# Shaping a nanobody against shikimate kinase

How does a protein grip a surface that water already suits well? This site on shikimate kinase from Bombilactobacillus lies along a helix and a neighbouring strand, where glutamines and charged side chains mingle with greasy ones. A binder has to make up for the water it displaces from each polar group it covers.

The target sequence is: MMDIVLTGFMGSGKTTIGPLLAQELRLPFFDLDVQIVQLTGCSIVELFEDGENYFRQKEQEVLQKVIKQPGVLALGGGTPTRPSNRELLRHSGAQIILLEAQIQTIWQRLQQTQVQRPLVQTKDQLVALKKQRQKNYQQVANLCVQTDNYTPQQVVKQIAEQVLILRGSENYRN

Our starting nanobody, 114 residues long, is: QVQLVESGGGLVQVGGSLRLSCVVSGSDFSSYNVGWYRQAPGKRREMVADIWKSGIIAYAGSVKGRFTISRDNAKKTSYLQMNNVKPEDTGVYYCRLSGDRDYWGQGTQVTVSS

Structure prediction before any mutation:
Amino acid sequence: MMDIVLTGFMGSGKTTIGPLLAQELRLPFFDLDVQIVQLTGCSIVELFEDGENYFRQKEQEVLQKVIKQPGVLALGGGTPTRPSNRELLRHSGAQIILLEAQIQTIWQRLQQTQVQRPLVQTKDQLVALKKQRQKNYQQVANLCVQTDNYTPQQVVKQIAEQVLILRGSENYRN
Amino acid sequence: QVQLVESGGGLVQVGGSLRLSCVVSGSDFSSYNVGWYRQAPGKRREMVADIWKSGIIAYAGSVKGRFTISRDNAKKTSYLQMNNVKPEDTGVYYCRLSGDRDYWGQGTQVTVSS
């Protein structure tokens, strides 16, 4: 079963933090979007051409398989919007960590990447989408980490410390 | 000798508010991470909130949006503001300093009445 699941809005740092955290904990890393592409043979953009509902259905099917693996899994920004995915995540036994950043931080990160986003082209759209999804993230998260103004290494170190405490330091030393 | 003294616990009604304090002596407080943990009867001690020396904050999902952790390095004090409390918030709340060593307070009881 998956050890750690990273969730959060786009630009929150899931794909930067995830591999570093997996390396720190000596666990394999999985990116859900990468897994969807590999298992379906289609790009995320191609799957969205048949509609978001179709994409979310494929996402759920892939999540069901991947969540059974040990490791660190980074979700897509919209993965928790579907109730069935929230239930799957809640019953997985994984430590679900919400990476949070303020909207201004996310906007600046997205502008620096110059990557087109299908659902967000303006800052107002970004604000609206984040507000729409915030409850979904909070419903699944065991731990919510504020990432603004910190390096990925600082964030990874705090998360790794908390995870090791939760795994029982008594058993760790044996 | 490092000492952590929690205060501010007590009886609070559902939906109410309470502010916990942890005063630290005998350490360079600013070089430590500060956390609040809680333990209900018959349950394991669980993390509630953590604020690192760098300022990074983490919350348990069950308290996010209701509880706020802060620290005042000049006063060597951490605060946990508990708003909109629920029966499941009942328990003993412990302050923790962590860094090169871990220190725990003795705890303060919070009881949420319906």

Every structure and binding effect here is predicted by computation, not measured. Residues are numbered sequentially along each chain, without an antibody scheme. Each variant is made from the best design so far, the working design, which at first has no reliable placement on the target.

1. If we mutate tyrosine 59 to leucine, in the binder's CDR2 loop, should we expect an improvement? No, expect binding to decline. Neither version settles convincingly on the target, so there are no contacts to explain the drop.

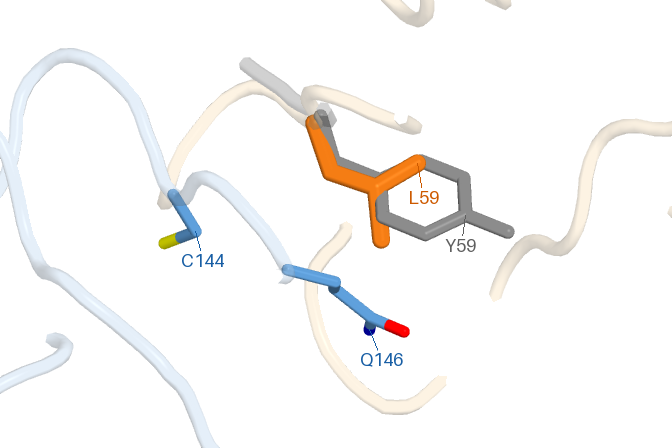
Tyrosine 59 to leucine, with the old side chain in gray, the new one in orange, and target residues Cys144 and Gln146 in blue. In every panel, a dashed line is a polar contact in that particular model; the description keeps to bonds found in a majority of the models.

2. True or false: mutating serine 54 to asparagine and isoleucine 57 to tyrosine, both in CDR2, weakens the binder? True, it is predicted to weaken. Both side chains grow, but without a trustworthy placement we cannot say why the pair hurts.

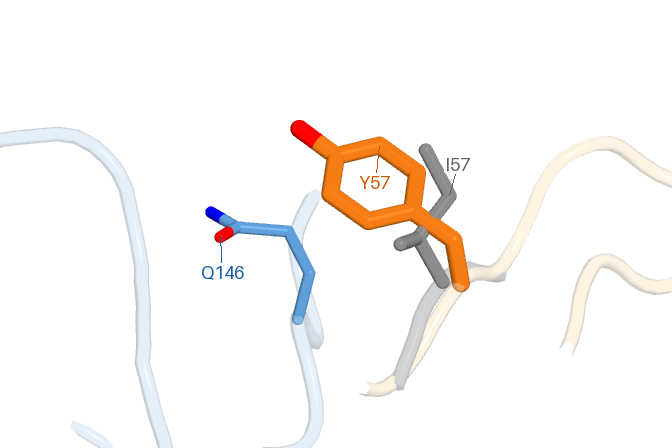
Isoleucine 57 to tyrosine, shown with the target's Gln146.

3. Tryptophan 52 to arginine plus tyrosine 59 to leucine, in CDR2: keep or toss? Keep; predicted binding improves, and this becomes the working design. A defined interface appears. The binder's Arg52 forms a salt bridge with target Glu161, and both hydrogen bonds to and rests against Gln158. Binder Leu59 pairs backbone to backbone with target Cys144. Since the leucine alone hurts, arginine earns the credit, plausibly because its positive charge anchors the loop at the glutamate.

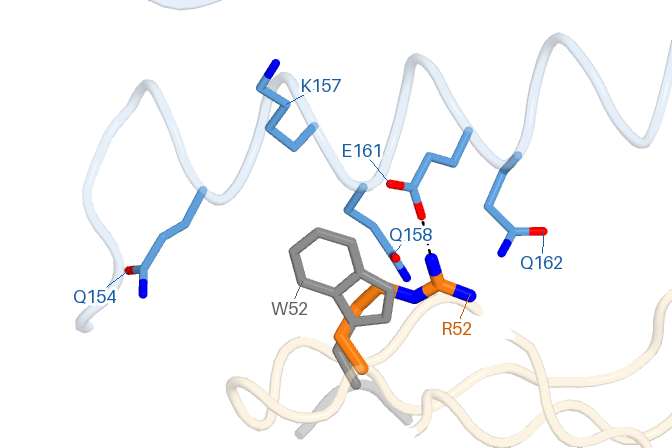
Tryptophan 52 to arginine, with target residues including Gln158 and Glu161.

4. Does mutating arginine 52 to glutamine, along with arginine 96 to methionine in CDR3, cost us anything? Yes, much of the predicted binding is lost, and the placement becomes uncertain. Neutral glutamine cannot keep the salt bridge to target Glu161, whereas Arg96 only grazes target Ile165. That points toward position 52, though this variant cannot separate the two.

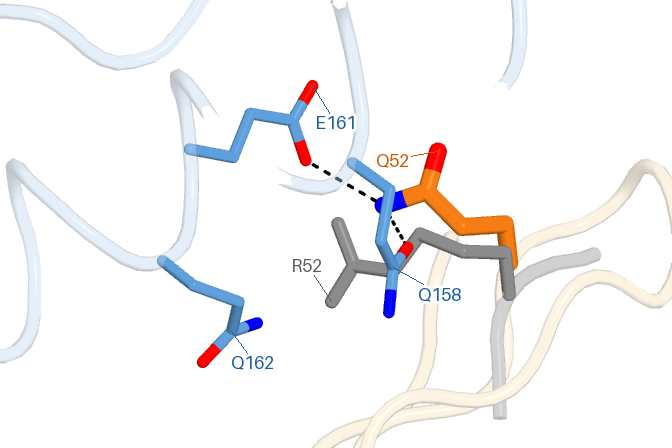
Arginine 52 to glutamine, with the target's Gln158, Glu161 and Gln162.

5. How does predicted affinity change with arginine 52 to tyrosine and glycine 55 to serine, in CDR2? It falls steeply, leaving no dependable complex. Tyrosine lacks the charge to pair with target Glu161. Serine may also strain the loop where the backbone of Gly55 hydrogen bonds to target Tyr150, so either mutation could be responsible.

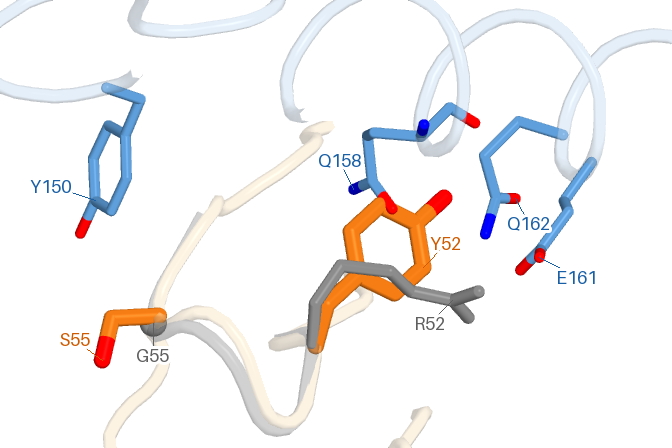
Arginine 52 to tyrosine and glycine 55 to serine, laid onto the earlier design's pose, with target Tyr150, Gln158, Glu161 and Gln162.

6. Should we expect a better binder from isoleucine 56 to leucine, in CDR2? Yes, a large improvement is expected, and we carry it forward. Both isomers nestle among the target's Tyr150, Gln154, Val155 and Gln158, but Leu56 adds a backbone hydrogen bond to Tyr150. Binder Met47 now meets target Gln162 and binder Ser54 meets Tyr150, while Arg52 loses its hydrogen bond to Gln158. Leucine branches farther from the backbone, which may let the loop sit more snugly.

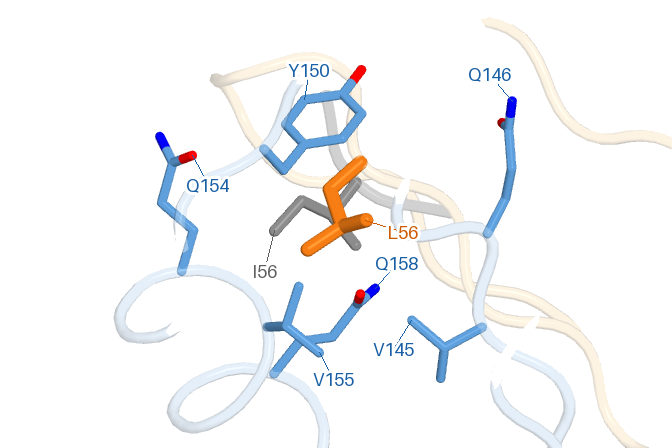
Isoleucine 56 to leucine, with target residues including Tyr150, Gln154, Val155 and Gln158.

7. True or false: arginine 52 to asparagine with isoleucine 57 to glutamine makes a weaker binder? True, it is modelled as far weaker. Asn52 touches and hydrogen bonds to target Gln158, but the salt bridge is gone. Position 57 trades its backbone bond with target Gln146 for glancing contacts. Gains elsewhere, including a hydrogen bond from binder Asn33 to target Glu161, evidently do not compensate.

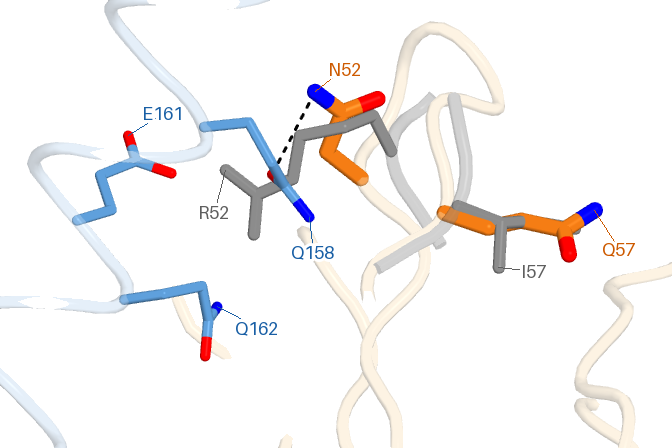
Arginine 52 to asparagine and isoleucine 57 to glutamine, with target Gln158, Glu161 and Gln162.

8. Serine 98 to isoleucine and aspartate 102 to glycine, in CDR3: keep or toss? Keep; computed binding improves, and both join the working design. Neither old residue holds a steady contact, nor does Gly102, but Ile98 leans on target Ile165, a natural hydrophobic match. Binder Tyr37, Met47 and Asp50 gain contacts with target Gln162, Leu166 and Gln158 respectively, while Ser54 leaves target Tyr150 and Ile57 loses its backbone bond. The credit belongs to the pair.

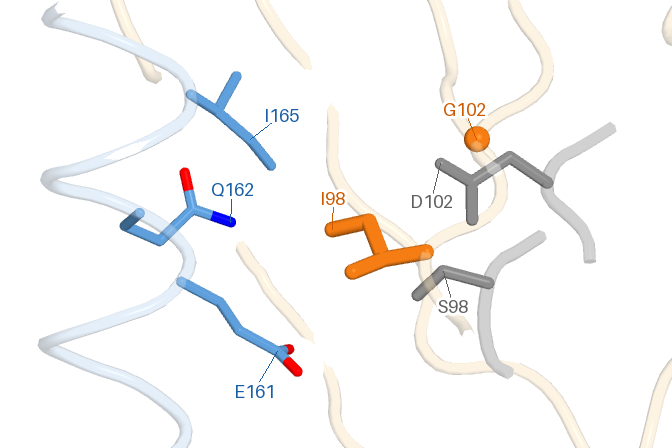
Serine 98 to isoleucine and aspartate 102 to glycine, with target Glu161, Gln162 and Ile165.

9. Is there a price for leucine 56 to isoleucine together with leucine 59 to proline? Yes, a heavy loss of predicted binding, with no reliable placement left. The first mutation undoes a large gain beside target Tyr150. Proline has no backbone amide hydrogen and may also disrupt the pairing with target Cys144.

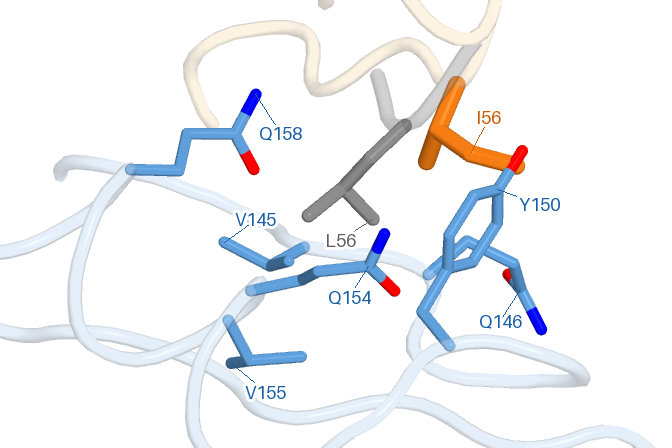
Leucine 56 to isoleucine, laid onto the earlier design's pose, with target residues including Tyr150, Val155 and Gln158.

10. What happens to predicted affinity with leucine 59 to asparagine? It falls. The backbone bond to target Cys144 survives, and binder Tyr37 and Asp50 even add contacts with target Leu166 and Gln158. The contacts do not explain this decline.

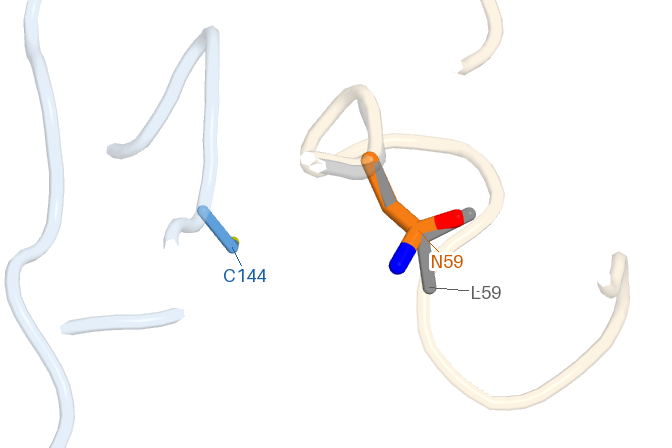
Leucine 59 to asparagine, with the target's Cys144.

11. If we mutate leucine 56 to arginine, should the binder improve? No, expect a sharp decline, with the complex no longer well defined. Leu56 sits against the ring of target Tyr150 and the hydrocarbon of Val155, probably a poor home for a long, charged side chain.

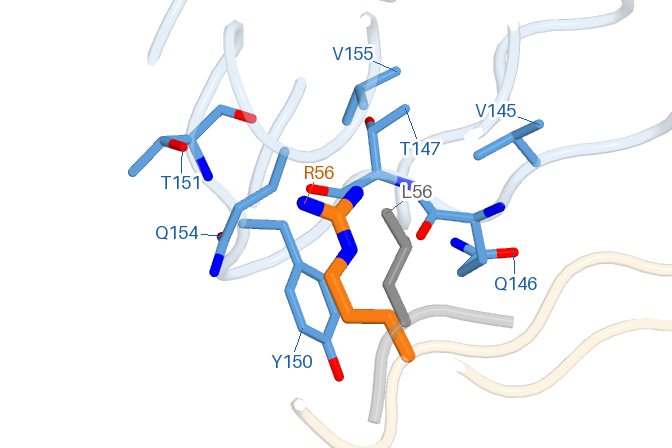
Leucine 56 to arginine, laid onto the earlier design's pose, with target residues including Tyr150, Gln154 and Val155.

12. True or false: leucine 59 to methionine weakens the binder? False; predicted binding barely shifts, and Leu59 stays. Both residues make the same backbone bond to target Cys144, and one flexible hydrophobic side chain seems to stand in for the other.

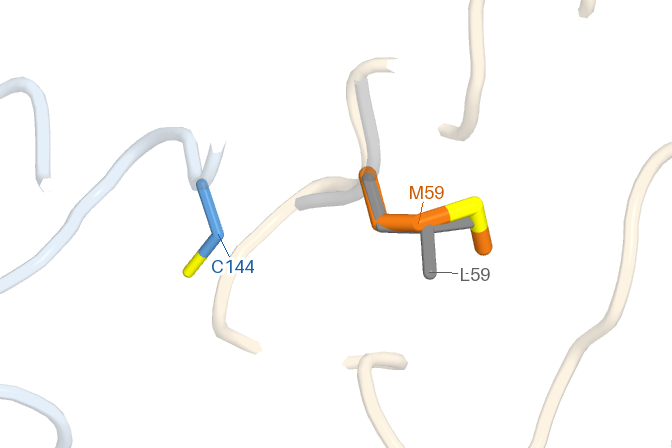
Leucine 59 to methionine, with the target's Cys144.

13. Arginine 52 to isoleucine: keep or toss? Toss; modelled binding worsens greatly, and the placement is no longer credible. This time the arginine is replaced on its own. Short, uncharged isoleucine cannot form its salt bridge to target Glu161, which supports the idea of a charged anchor.

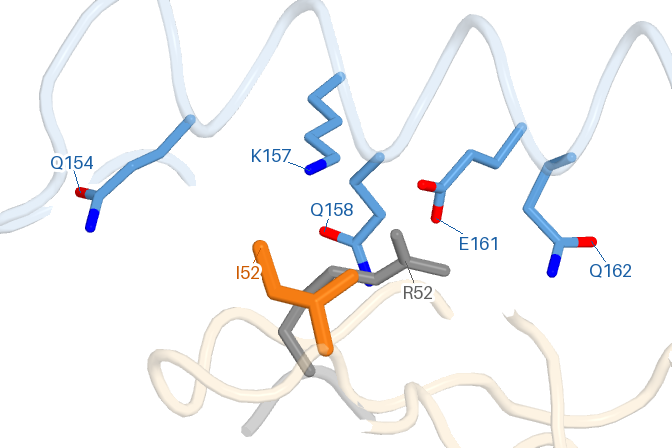
Arginine 52 to isoleucine, with target residues including Gln158 and Glu161.

14. Do leucine 59 to tyrosine and, in CDR3, glycine 99 to serine cost us anything? Yes, predicted binding drops. Tyr59 retains the backbone bond to target Cys144, position 99 makes no lasting contact either way, and binder Asp50 and Ile98 gain contacts. None of this accounts for the loss or singles out either mutation.

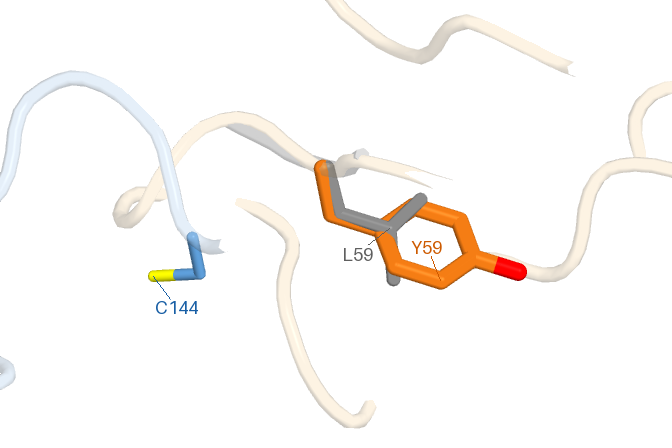
Leucine 59 to tyrosine, with the target's Cys144.

15. How does predicted affinity respond to arginine 96 to leucine and arginine 101 to serine, in CDR3? It holds steady, so the working design is unchanged. Leu96 lies against target Ile165 as Arg96 does, suggesting that this contact needs no charge. Position 101 has no consistent partner before or after.

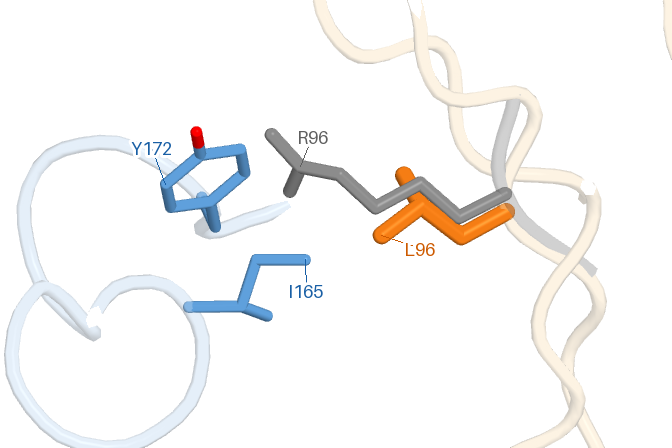
Arginine 96 to leucine, with the target's Ile165 and Tyr172.

The best design overall is variant 8, which differs from the start in carrying Arg52, Leu56, Leu59, Ile98 and Gly102. It has a confidently modelled interface and is predicted to bind far better than the starting nanobody.

Its sequence is: QVQLVESGGGLVQVGGSLRLSCVVSGSDFSSYNVGWYRQAPGKRREMVADIRKSGLIALAGSVKGRFTISRDNAKKTSYLQMNNVKPEDTGVYYCRLIGDRGYWGQGTQVTVSS

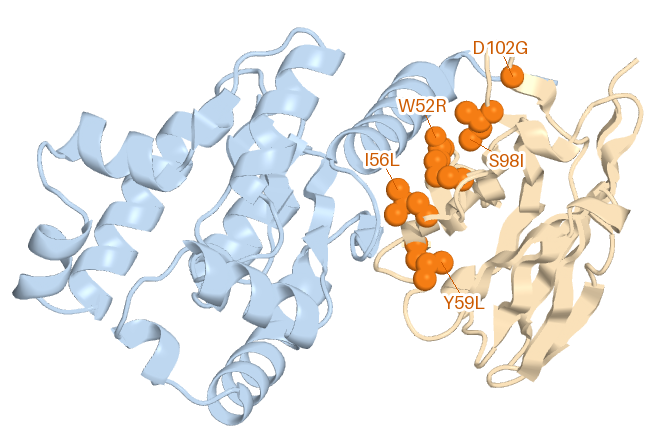
The final complex, with the target in pale blue, the binder in pale orange, and side chains that differ from the start as orange spheres.

So what does this target want? The predictions favor an interface built around CDR2, with arginine at binder position 52 to pair with target Glu161 and leucine at 56 to fit among target Tyr150, Gln154, Val155 and Gln158. Position 59 holds target Cys144 through its backbone. Leucine or methionine serves best among the residues tried there once the interface forms, although leucine hurts in the starting design.

Around this core, the models favor hydrocarbon against target Ile165, supplied by binder Tyr37, Arg96 and Ile98, the last tested only alongside Gly102. Binder Asp50 hydrogen bonds to target Gln158 and Gln162. In the framework, Met47 covers target Leu143 and Leu166, while Arg44 and Lys64 form salt bridges with target Glu170 and Glu100, though no variant tests these supporting residues. The predictions argue against neutral replacements at 52, isoleucine or arginine at 56, and asparagine, or probably proline, at 59.